# Nanobody substitutions at an interface with bacterial acylphosphatase

## The starting design

The target is a bacterial acylphosphatase, and the binder is a 117-residue nanobody. All structures and binding outcomes here come from computational prediction, not measurement. Residues are numbered sequentially along each chain, not by an antibody scheme.

Target sequence: MIAKHLILSGRVQGVGFRDWMVTRARRLALAGWVRNRADGTLEALVAGDAPAVEELLRACRRGPPLADVTDIVETFAEPPAEPGFVKRATG

Starting binder: QVQLQESGGGLVQAGGSLRLSCAASGSTLSLYNVGWYRQAPGKQRELVAVILRGGPLYADSVKGRFTISRDNAKNTVYLQMDSLRPEDTAVYYCNADDGSRSDGDYWGQGTQVTVSS

Folding the sequences together gives this model.
């Protein structure tokens, strides 16, 4: 069990990235959340089995078709308080 | 709280044109990232066109044929679809995306576009 906090930069908002991530995270049995940030970045907390977290991270470098991810900052984090993977309000 | 209503779908022959409309009530669409998605039977819903701060973006499959536009006075977003092909057949959905709220995205009910050969 690991947890990663992610900040994605580039063209990551308005292109369906949050829904794309929710679908994949749930398929991988990951917990956490994803949200837009006011500064134009996408923020996520992703927690679960280490190979599954790494698979999601690898997929996020591509994202949905109209996304253009230029950078991902990842750090180890505390796991989320609740199970499941959901969208959150812009932070 | 935002309600979206698509219209303008229908049956059209290949090479023809349709204009879809997405009219909103309950809030101003200019506050949102507004996009058109489509879903063909047995396929995942895909983003076709979106209006972002830097301007419109289009999926490669529709560039040069589809144009997204906004009329703020009518609180409406349009998708002009020209040179239609049978593979454009799908249900088209309008989406208003505002991540400032915890209740998620707003979607219309969809409008069917059928392109016959």
């Amino acid at each position: 069990m690991i947890a990663k906090h992610l900040i994605l930069s580039g063209r990551v908002q308005g292109v369906g990235f949050r829904d794309w991530m929710v679908t994949r995270a749930r398929r991988l049995a990951l917990a956490g959340w994803v949200r837009n940030r006011a500064d134009g970045t996408l923020e996520a907390l992703v927690a679960g089995d280490a190979p599954a977290v790494e698979e999601l991270l690898r997929a996020c470098r591509r994202g949905p078709p109209l996304a253009d991810v230029t950078d991902i900052v990842e750090t180890f984090a505390e796991p989320p308080a609740e199970p499941g993977f959901v969208k959150r309000a812009t932070g | 709280q935002v309600q979206l209503q698509e219209s303008g779908g229908g049956l059209v022959q290949a090479g023809g044109s349709l204009r879809l409309s997405c009219a909103a009530s309950g809030s101003t669409l200019s506050l949102y990232n507004v996009g058109w998605y489509r879903q063909a039977p047995g396929k995942q819903r895909e983003l076709v066109a979106v209006i972002l701060r830097g301007g419109p973006l289009y999926a490669d499959s529709v560039k040069g044929r589809f144009t997204i536009s906004r009329d703020n006075a009518k609180n409406t977003v349009y998708l002009q679809m020209d040179s239609l092909r049978p593979e454009d057949t799908a249900v088209y959905y309008c989406n208003a995306d505002d991540g400032s709220r915890s209740d998620g995205d707003y979607w219309g009910q969809g409008t069917q576009v059928t392109v016959s050969s």

The binder's Asn33 (CDR1), Leu47 (framework), Leu52 and Leu57 (CDR2) rest against target loop residues Arg11, Gly14, Val15 and Leu66. In CDR3, Asp97 forms a salt bridge with the target's helical Arg18. Asp105 pairs with target Arg18 and Lys87, close to the like-charged target Asp19. The backbone of binder Gly99 hydrogen-bonds to target Thr90.

Each mutant is made from, and compared with, the parent, meaning the best design so far.

## Contacts around the target's Arg11 and Arg18

The first mutant, L52H with G99E, is far inferior by the score. Its position on the target cannot be reliably modelled. Histidine replaces a nonpolar contact with target Arg11 and Gly14, while glutamate adds charge where the backbone meets target Thr90. Either could be responsible.

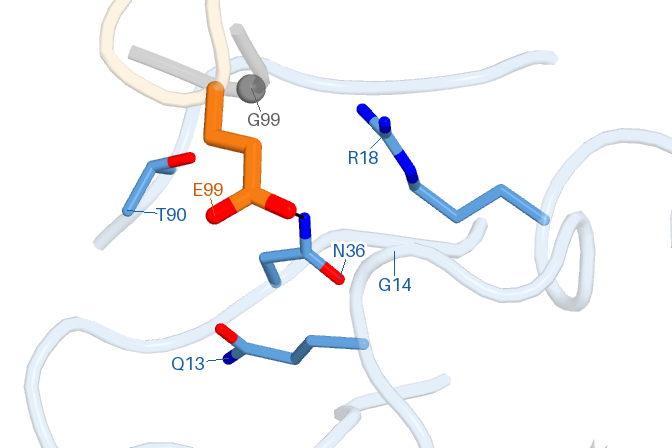
G99E near target Gln13, Asn36 and Thr90, with the old side chain in gray, the new one in orange and target residues in blue. Only one of the repeated predictions is pictured each time, with dashes for its possible hydrogen bonds; the description keeps to bonds found in a majority of the models.

L57Y alone is predicted to impair binding severely, and no dependable complex emerges. The parent's leucine lies against target Arg11, where an aromatic ring may be too bulky.

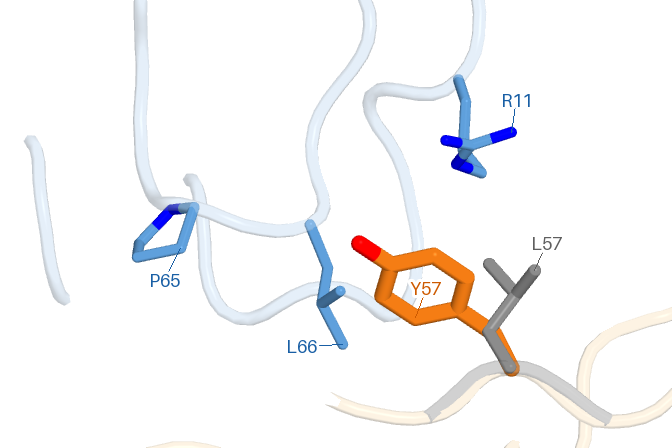
L57Y laid onto the parent's pose, near target Arg11, Pro65 and Leu66.

R101K with D105N comes out behind in the prediction. CDR3 position 101 stays peripheral, but neutral Asn105 loses the salt bridges to target Arg18 and Lys87 and finds no lasting replacement. The missing charge is the likelier cause.

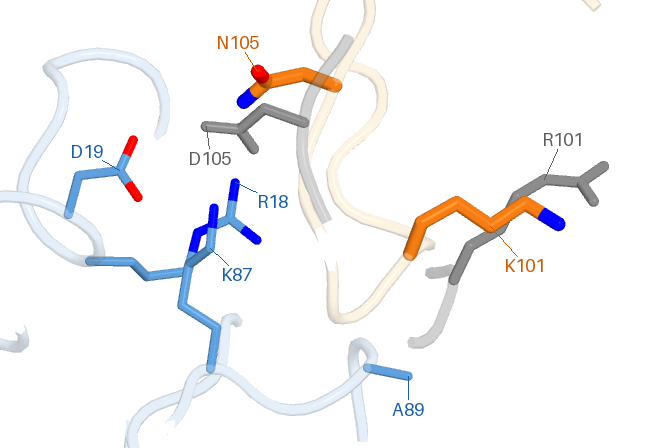
D105N and R101K near target Arg18, Asp19, Lys87 and Ala89.

Combining D97Q and G104N gives a mutant that is far inferior by the score, with an uncertain binding mode. Binder Gly104 has no persistent contact to lose, whereas glutamine at 97 cannot form the salt bridge to target Arg18. That loss is a plausible explanation, though it is not tested alone.

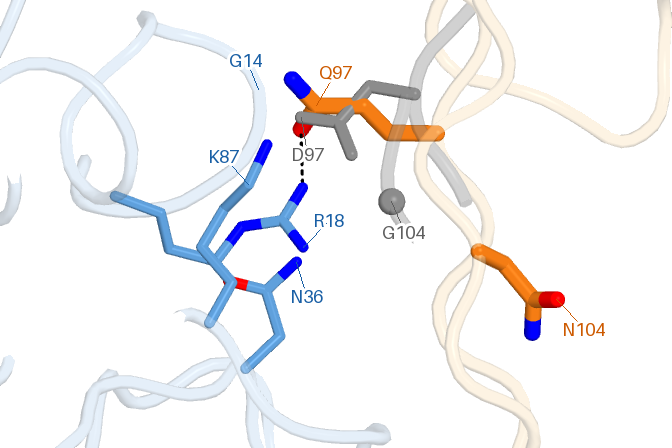
D97Q and G104N near target Gly14, Arg18, Asn36 and Lys87.

N33D with D105E falls far behind in the prediction. The model settles on no clear arrangement. Aspartate puts a charge against target Gly14, and glutamate lengthens the acid serving target Arg18 and Lys87. Their effects cannot be separated.

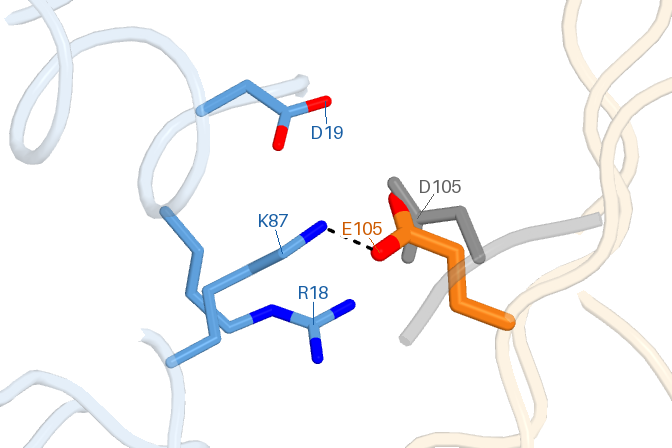
D105E near target Arg18, Asp19 and Lys87.

The triple substitution S100F, R101V and D105L is predicted to impair binding greatly. It also lacks a trustworthy pose. Hydrophobic side chains replace both the salt-bridging Asp105 and two CDR3 residues that graze target Thr90 and Ala89, probably a poor match for this polar surface.

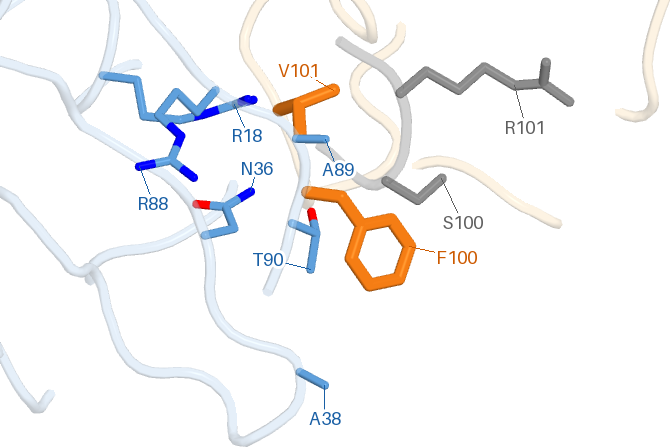
S100F and R101V laid onto the parent's pose, near target Asn36, Ala89 and Thr90.

## CDR2 and the CDR3 edge near the target's Thr90

L52I with S102N is inferior by the score. Isoleucine keeps leucine's contacts with target Arg11 and Gly14. Binder Asn102 sits more closely against target Ala89 and Thr90 than serine does and hydrogen-bonds to the Thr90 backbone. These contacts do not explain the decline.

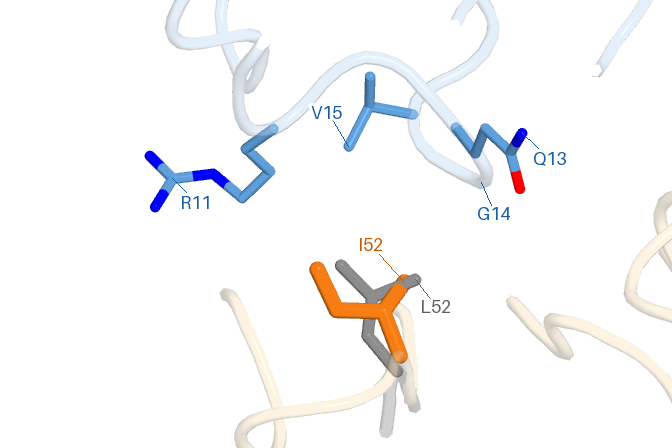
L52I beside target Arg11, Gln13, Gly14 and Val15.

The mutant carrying L57W, Y58V and D105K comes out far behind in the prediction and cannot be placed with confidence. Tryptophan brings a large ring to target Arg11, and valine replaces a tyrosine that skims target Leu66. Lysine faces the target's Arg18 and Lys87 with their own charge, so both crowding and repulsion are possible.

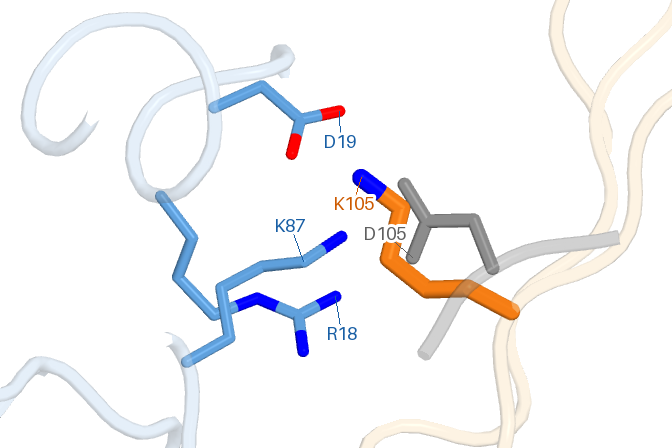
D105K laid onto the parent's pose, near target Arg18, Asp19 and Lys87.

S100G is superior by the score and becomes the parent. Serine only brushes target Thr90, and glycine instead lightly meets target Asn36 and Arg37. In this model, binder Asp97 also hydrogen-bonds to target Asn36 and the Gly14 backbone. Glycine's small size and flexibility may let CDR3 settle more favorably.

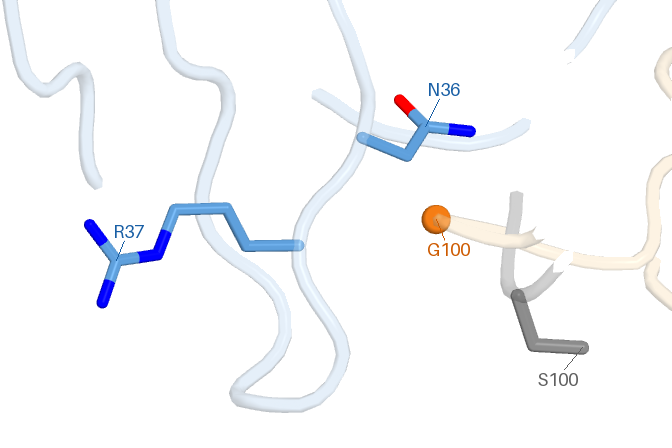
S100G near target Asn36 and Arg37, with the old binder laid onto the new pose.

L57P with D97E is predicted to improve binding, and both are carried forward. Compact Pro57 retains the contact with target Arg11. Glu97 keeps aspartate's salt bridge and hydrogen bonds, and its longer chain also lies along target Arg18. The backbone of binder Asp98 gains a hydrogen bond to target Asn36, while binder Leu52 loses touch with Gly14. Neither substitution can be credited alone.

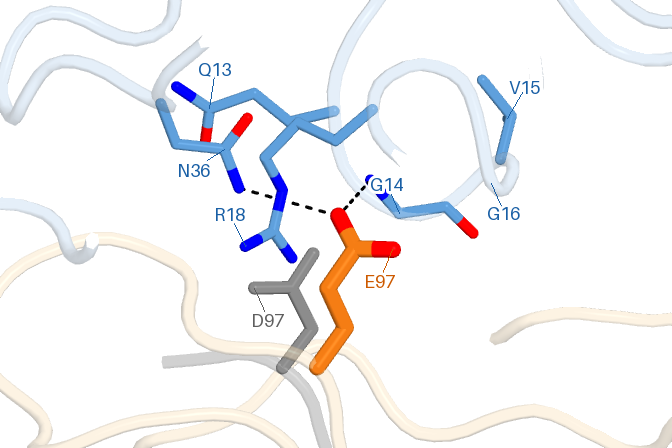
D97E among target Gly14, Gly16, Arg18 and Asn36.

Together, S102T, D103N and G104E come out ahead in the prediction and define the next parent. Binder Asp103 has no stable contact, but Asn103 nestles against target Arg35, Asn36 and Ala89. It hydrogen-bonds to target Thr90 and the Asn36 backbone, and through its own backbone to Arg18. Binder Thr102 stays marginal and Glu104 makes no steady contact, while a hydrogen bond to Thr90 is lost from Asp98 and gained by the Gly100 backbone. The amide at 103, able to both donate and accept hydrogen bonds, is the likeliest contributor, although it is not isolated.

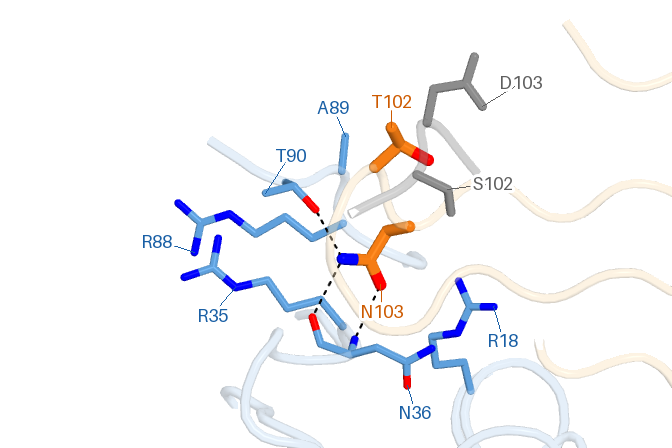
D103N and S102T near target Arg18, Arg35, Asn36, Ala89 and Thr90, with the old binder laid onto the new pose.

Y58R with T102R is far inferior by the score, leaving the complex poorly defined. The replaced residues make only glancing contacts, with target Leu66 and with Ala89 and Thr90, respectively. Long cationic side chains may be unwelcome near this arginine-rich site.

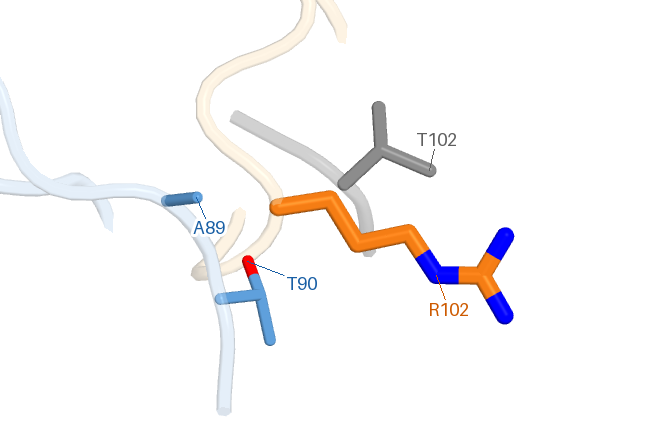
T102R laid onto the parent's pose, beside target Ala89 and Thr90.

E97D with N103G is predicted to impair binding markedly. Binder Asp97 holds only the salt bridge to target Arg18, and Gly103 offers only backbone hydrogen bonds to Arg18 and Thr90. Binder residues 97, 98 and 103 all lose their bonds to target Asn36, which suggests that this network matters.

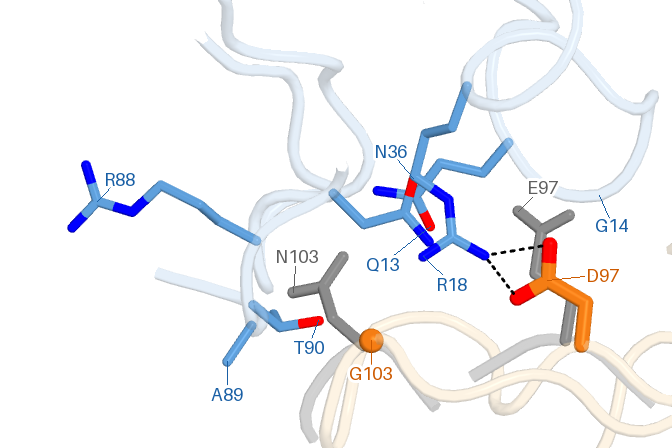
N103G and E97D near target Gly14, Arg18, Asn36 and Thr90.

## CDR3 across the target's Asn36, Arg18 and Lys87

R53K with G99Q is superior by the score and is adopted as the parent. CDR2 position 53 has no regular target contact with either side chain. Binder Gln99 extends glycine's faint contacts with target Gln13 and Asn36 to Arg37 and Ala38. Elsewhere, binder Val50 meets target Gly14, and Thr102 pairs backbone to backbone with target Thr90. Glu97 stops lying along Arg18 but gains a hydrogen bond to the target's Gly16 backbone. The benefit may therefore be indirect.

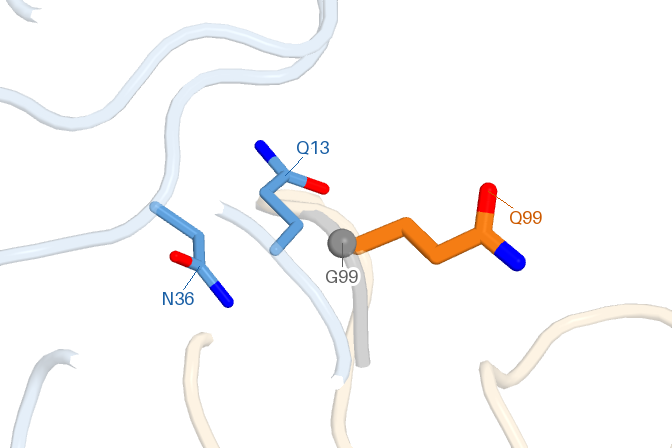
G99Q near target Gln13 and Asn36.

The combination of N33H, N103Y and D105E comes out far behind in the prediction. Binder His33 adds a hydrogen bond to target Gln13, and Glu105 keeps the salt bridges but approaches the target's acidic Asp19. Tyr103 shifts to target Lys87, Arg88 and Ala89, giving up asparagine's hydrogen bonds, and Glu97 loses its bond to Gly16. The lost bonds and the repulsion may outweigh the gain.

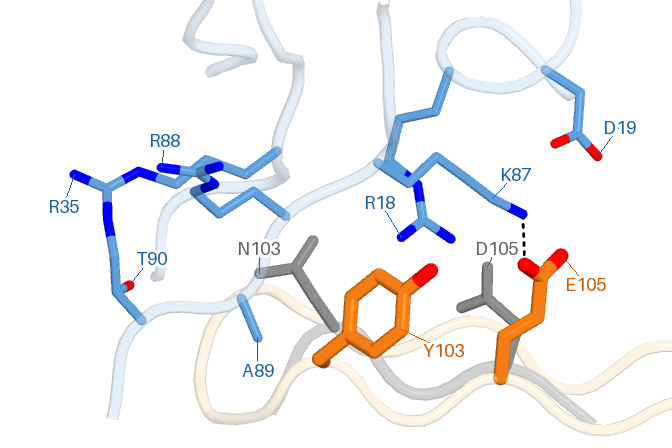
N103Y and D105E near target Arg18, Asp19, Lys87, Arg88 and Ala89.

D105F by itself is far inferior by the score. Phenylalanine merely grazes target Asp19 and Lys87, and the salt bridges to Arg18 and Lys87 vanish. The recently gained contacts of binder Val50, Glu97 and Thr102 go too, suggesting that aspartate helps hold the wider interface in place.

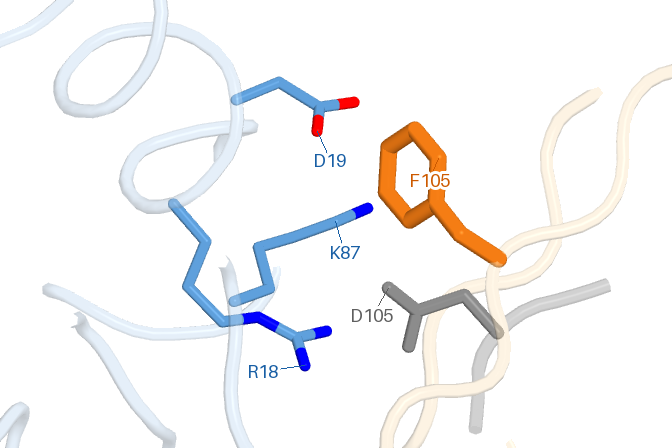
D105F near target Arg18, Asp19 and Lys87.

For E97R, the prediction is a severe impairment of binding. No convincing pose is found. Glutamate pairs with target Arg18 and accepts hydrogen bonds from Asn36 and the Gly14 and Gly16 backbone. Arginine cannot fill that role and probably repels Arg18.

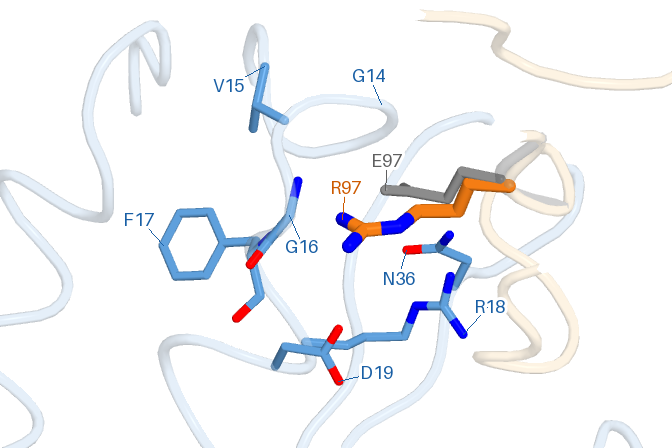
E97R laid onto the parent's pose, near target Gly14, Gly16, Arg18 and Asn36.

D98N with T102F comes out behind in the prediction. Binder Asn98 preserves the backbone hydrogen bond to target Asn36, but Phe102 loses the backbone pairing with target Thr90. Binder Asn103 gains a bond to the Thr90 backbone while losing those to Arg18, and Glu97 loses its bond to Gly16. The ring may displace the loop, though D98N could also contribute.

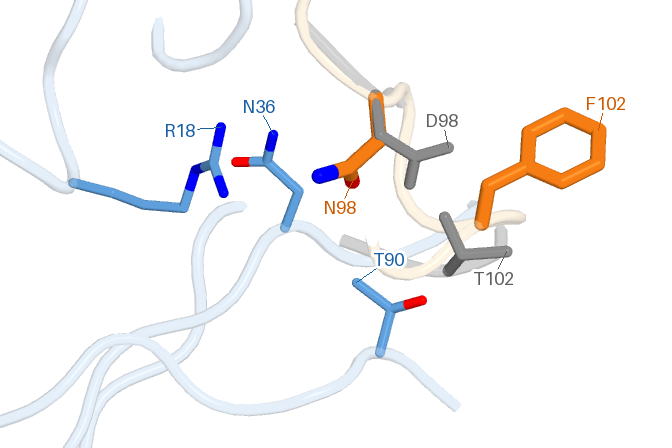
D98N and T102F near target Arg18, Asn36 and Thr90.

The single substitution G100F is predicted to impair binding strongly. Glycine's backbone hydrogen bond to target Thr90 gives way to a faint contact. Binder Thr102 still bonds to Thr90 but loses the backbone pairing, and the Val50 contact with target Gly14 and the Glu97 bond to Gly16 disappear. As S100G also suggests, this position appears to have little room for a side chain.

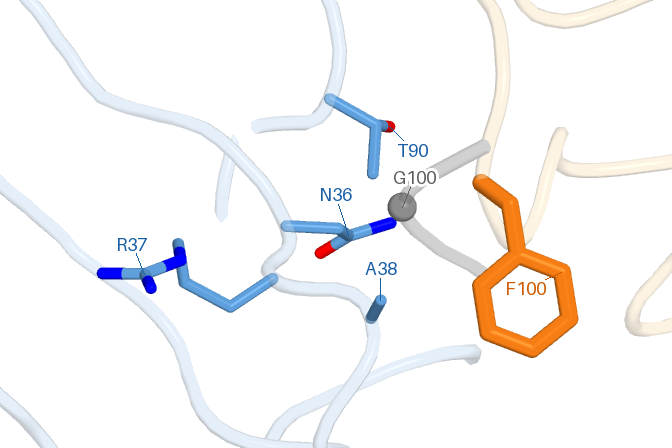
G100F near target Asn36, Arg37, Ala38 and Thr90.

## The final interface

The best design overall is the R53K and G99Q mutant, which also carries L57P, D97E, S100G, S102T, D103N and G104E. It is far superior to the starting design by the score, and its interface is modelled with confidence.

Final binder: QVQLQESGGGLVQAGGSLRLSCAASGSTLSLYNVGWYRQAPGKQRELVAVILKGGPPYADSVKGRFTISRDNAKNTVYLQMDSLRPEDTAVYYCNAEDQGRTNEDYWGQGTQVTVSS

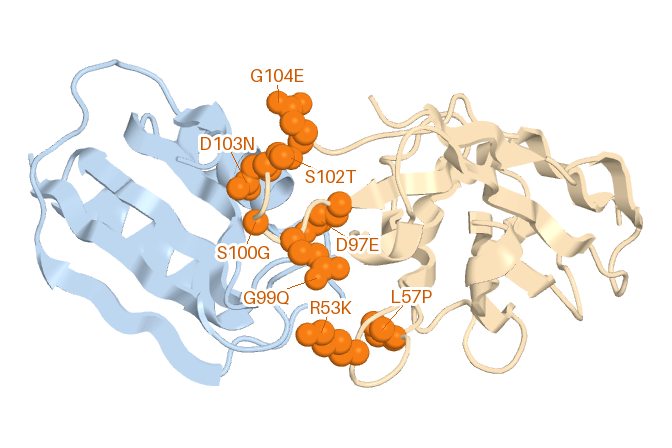
The final complex, with the target in pale blue, the binder in pale orange and side chains that differ from the start as orange spheres.

The predictions favor a binder that meets the target's basic patch with two acids. Glutamate at 97 pairs with target Arg18 and bonds to Asn36 and the Gly14 and Gly16 backbone, while aspartate at 105 bridges Arg18 and Lys87. Between them, the favored CDR3 has asparagine at 103, linking target Arg18, Asn36 and Thr90, and glycine at 100. Backbone hydrogen bonds from binder positions 98, 100 and 102 secure target Asn36 and Thr90. Binder Asn33 and the nonpolar Leu47, Val50, Leu52 and Pro57 cover target Arg11, Gly14, Val15 and Leu66.

The predictions disfavor aromatic rings at binder positions 57 and 100, charge reversal at 97 and loss of the acid at 105. Glutamate at 105 and large side chains at 102 or 103 also fare poorly, although that evidence comes only from combined substitutions.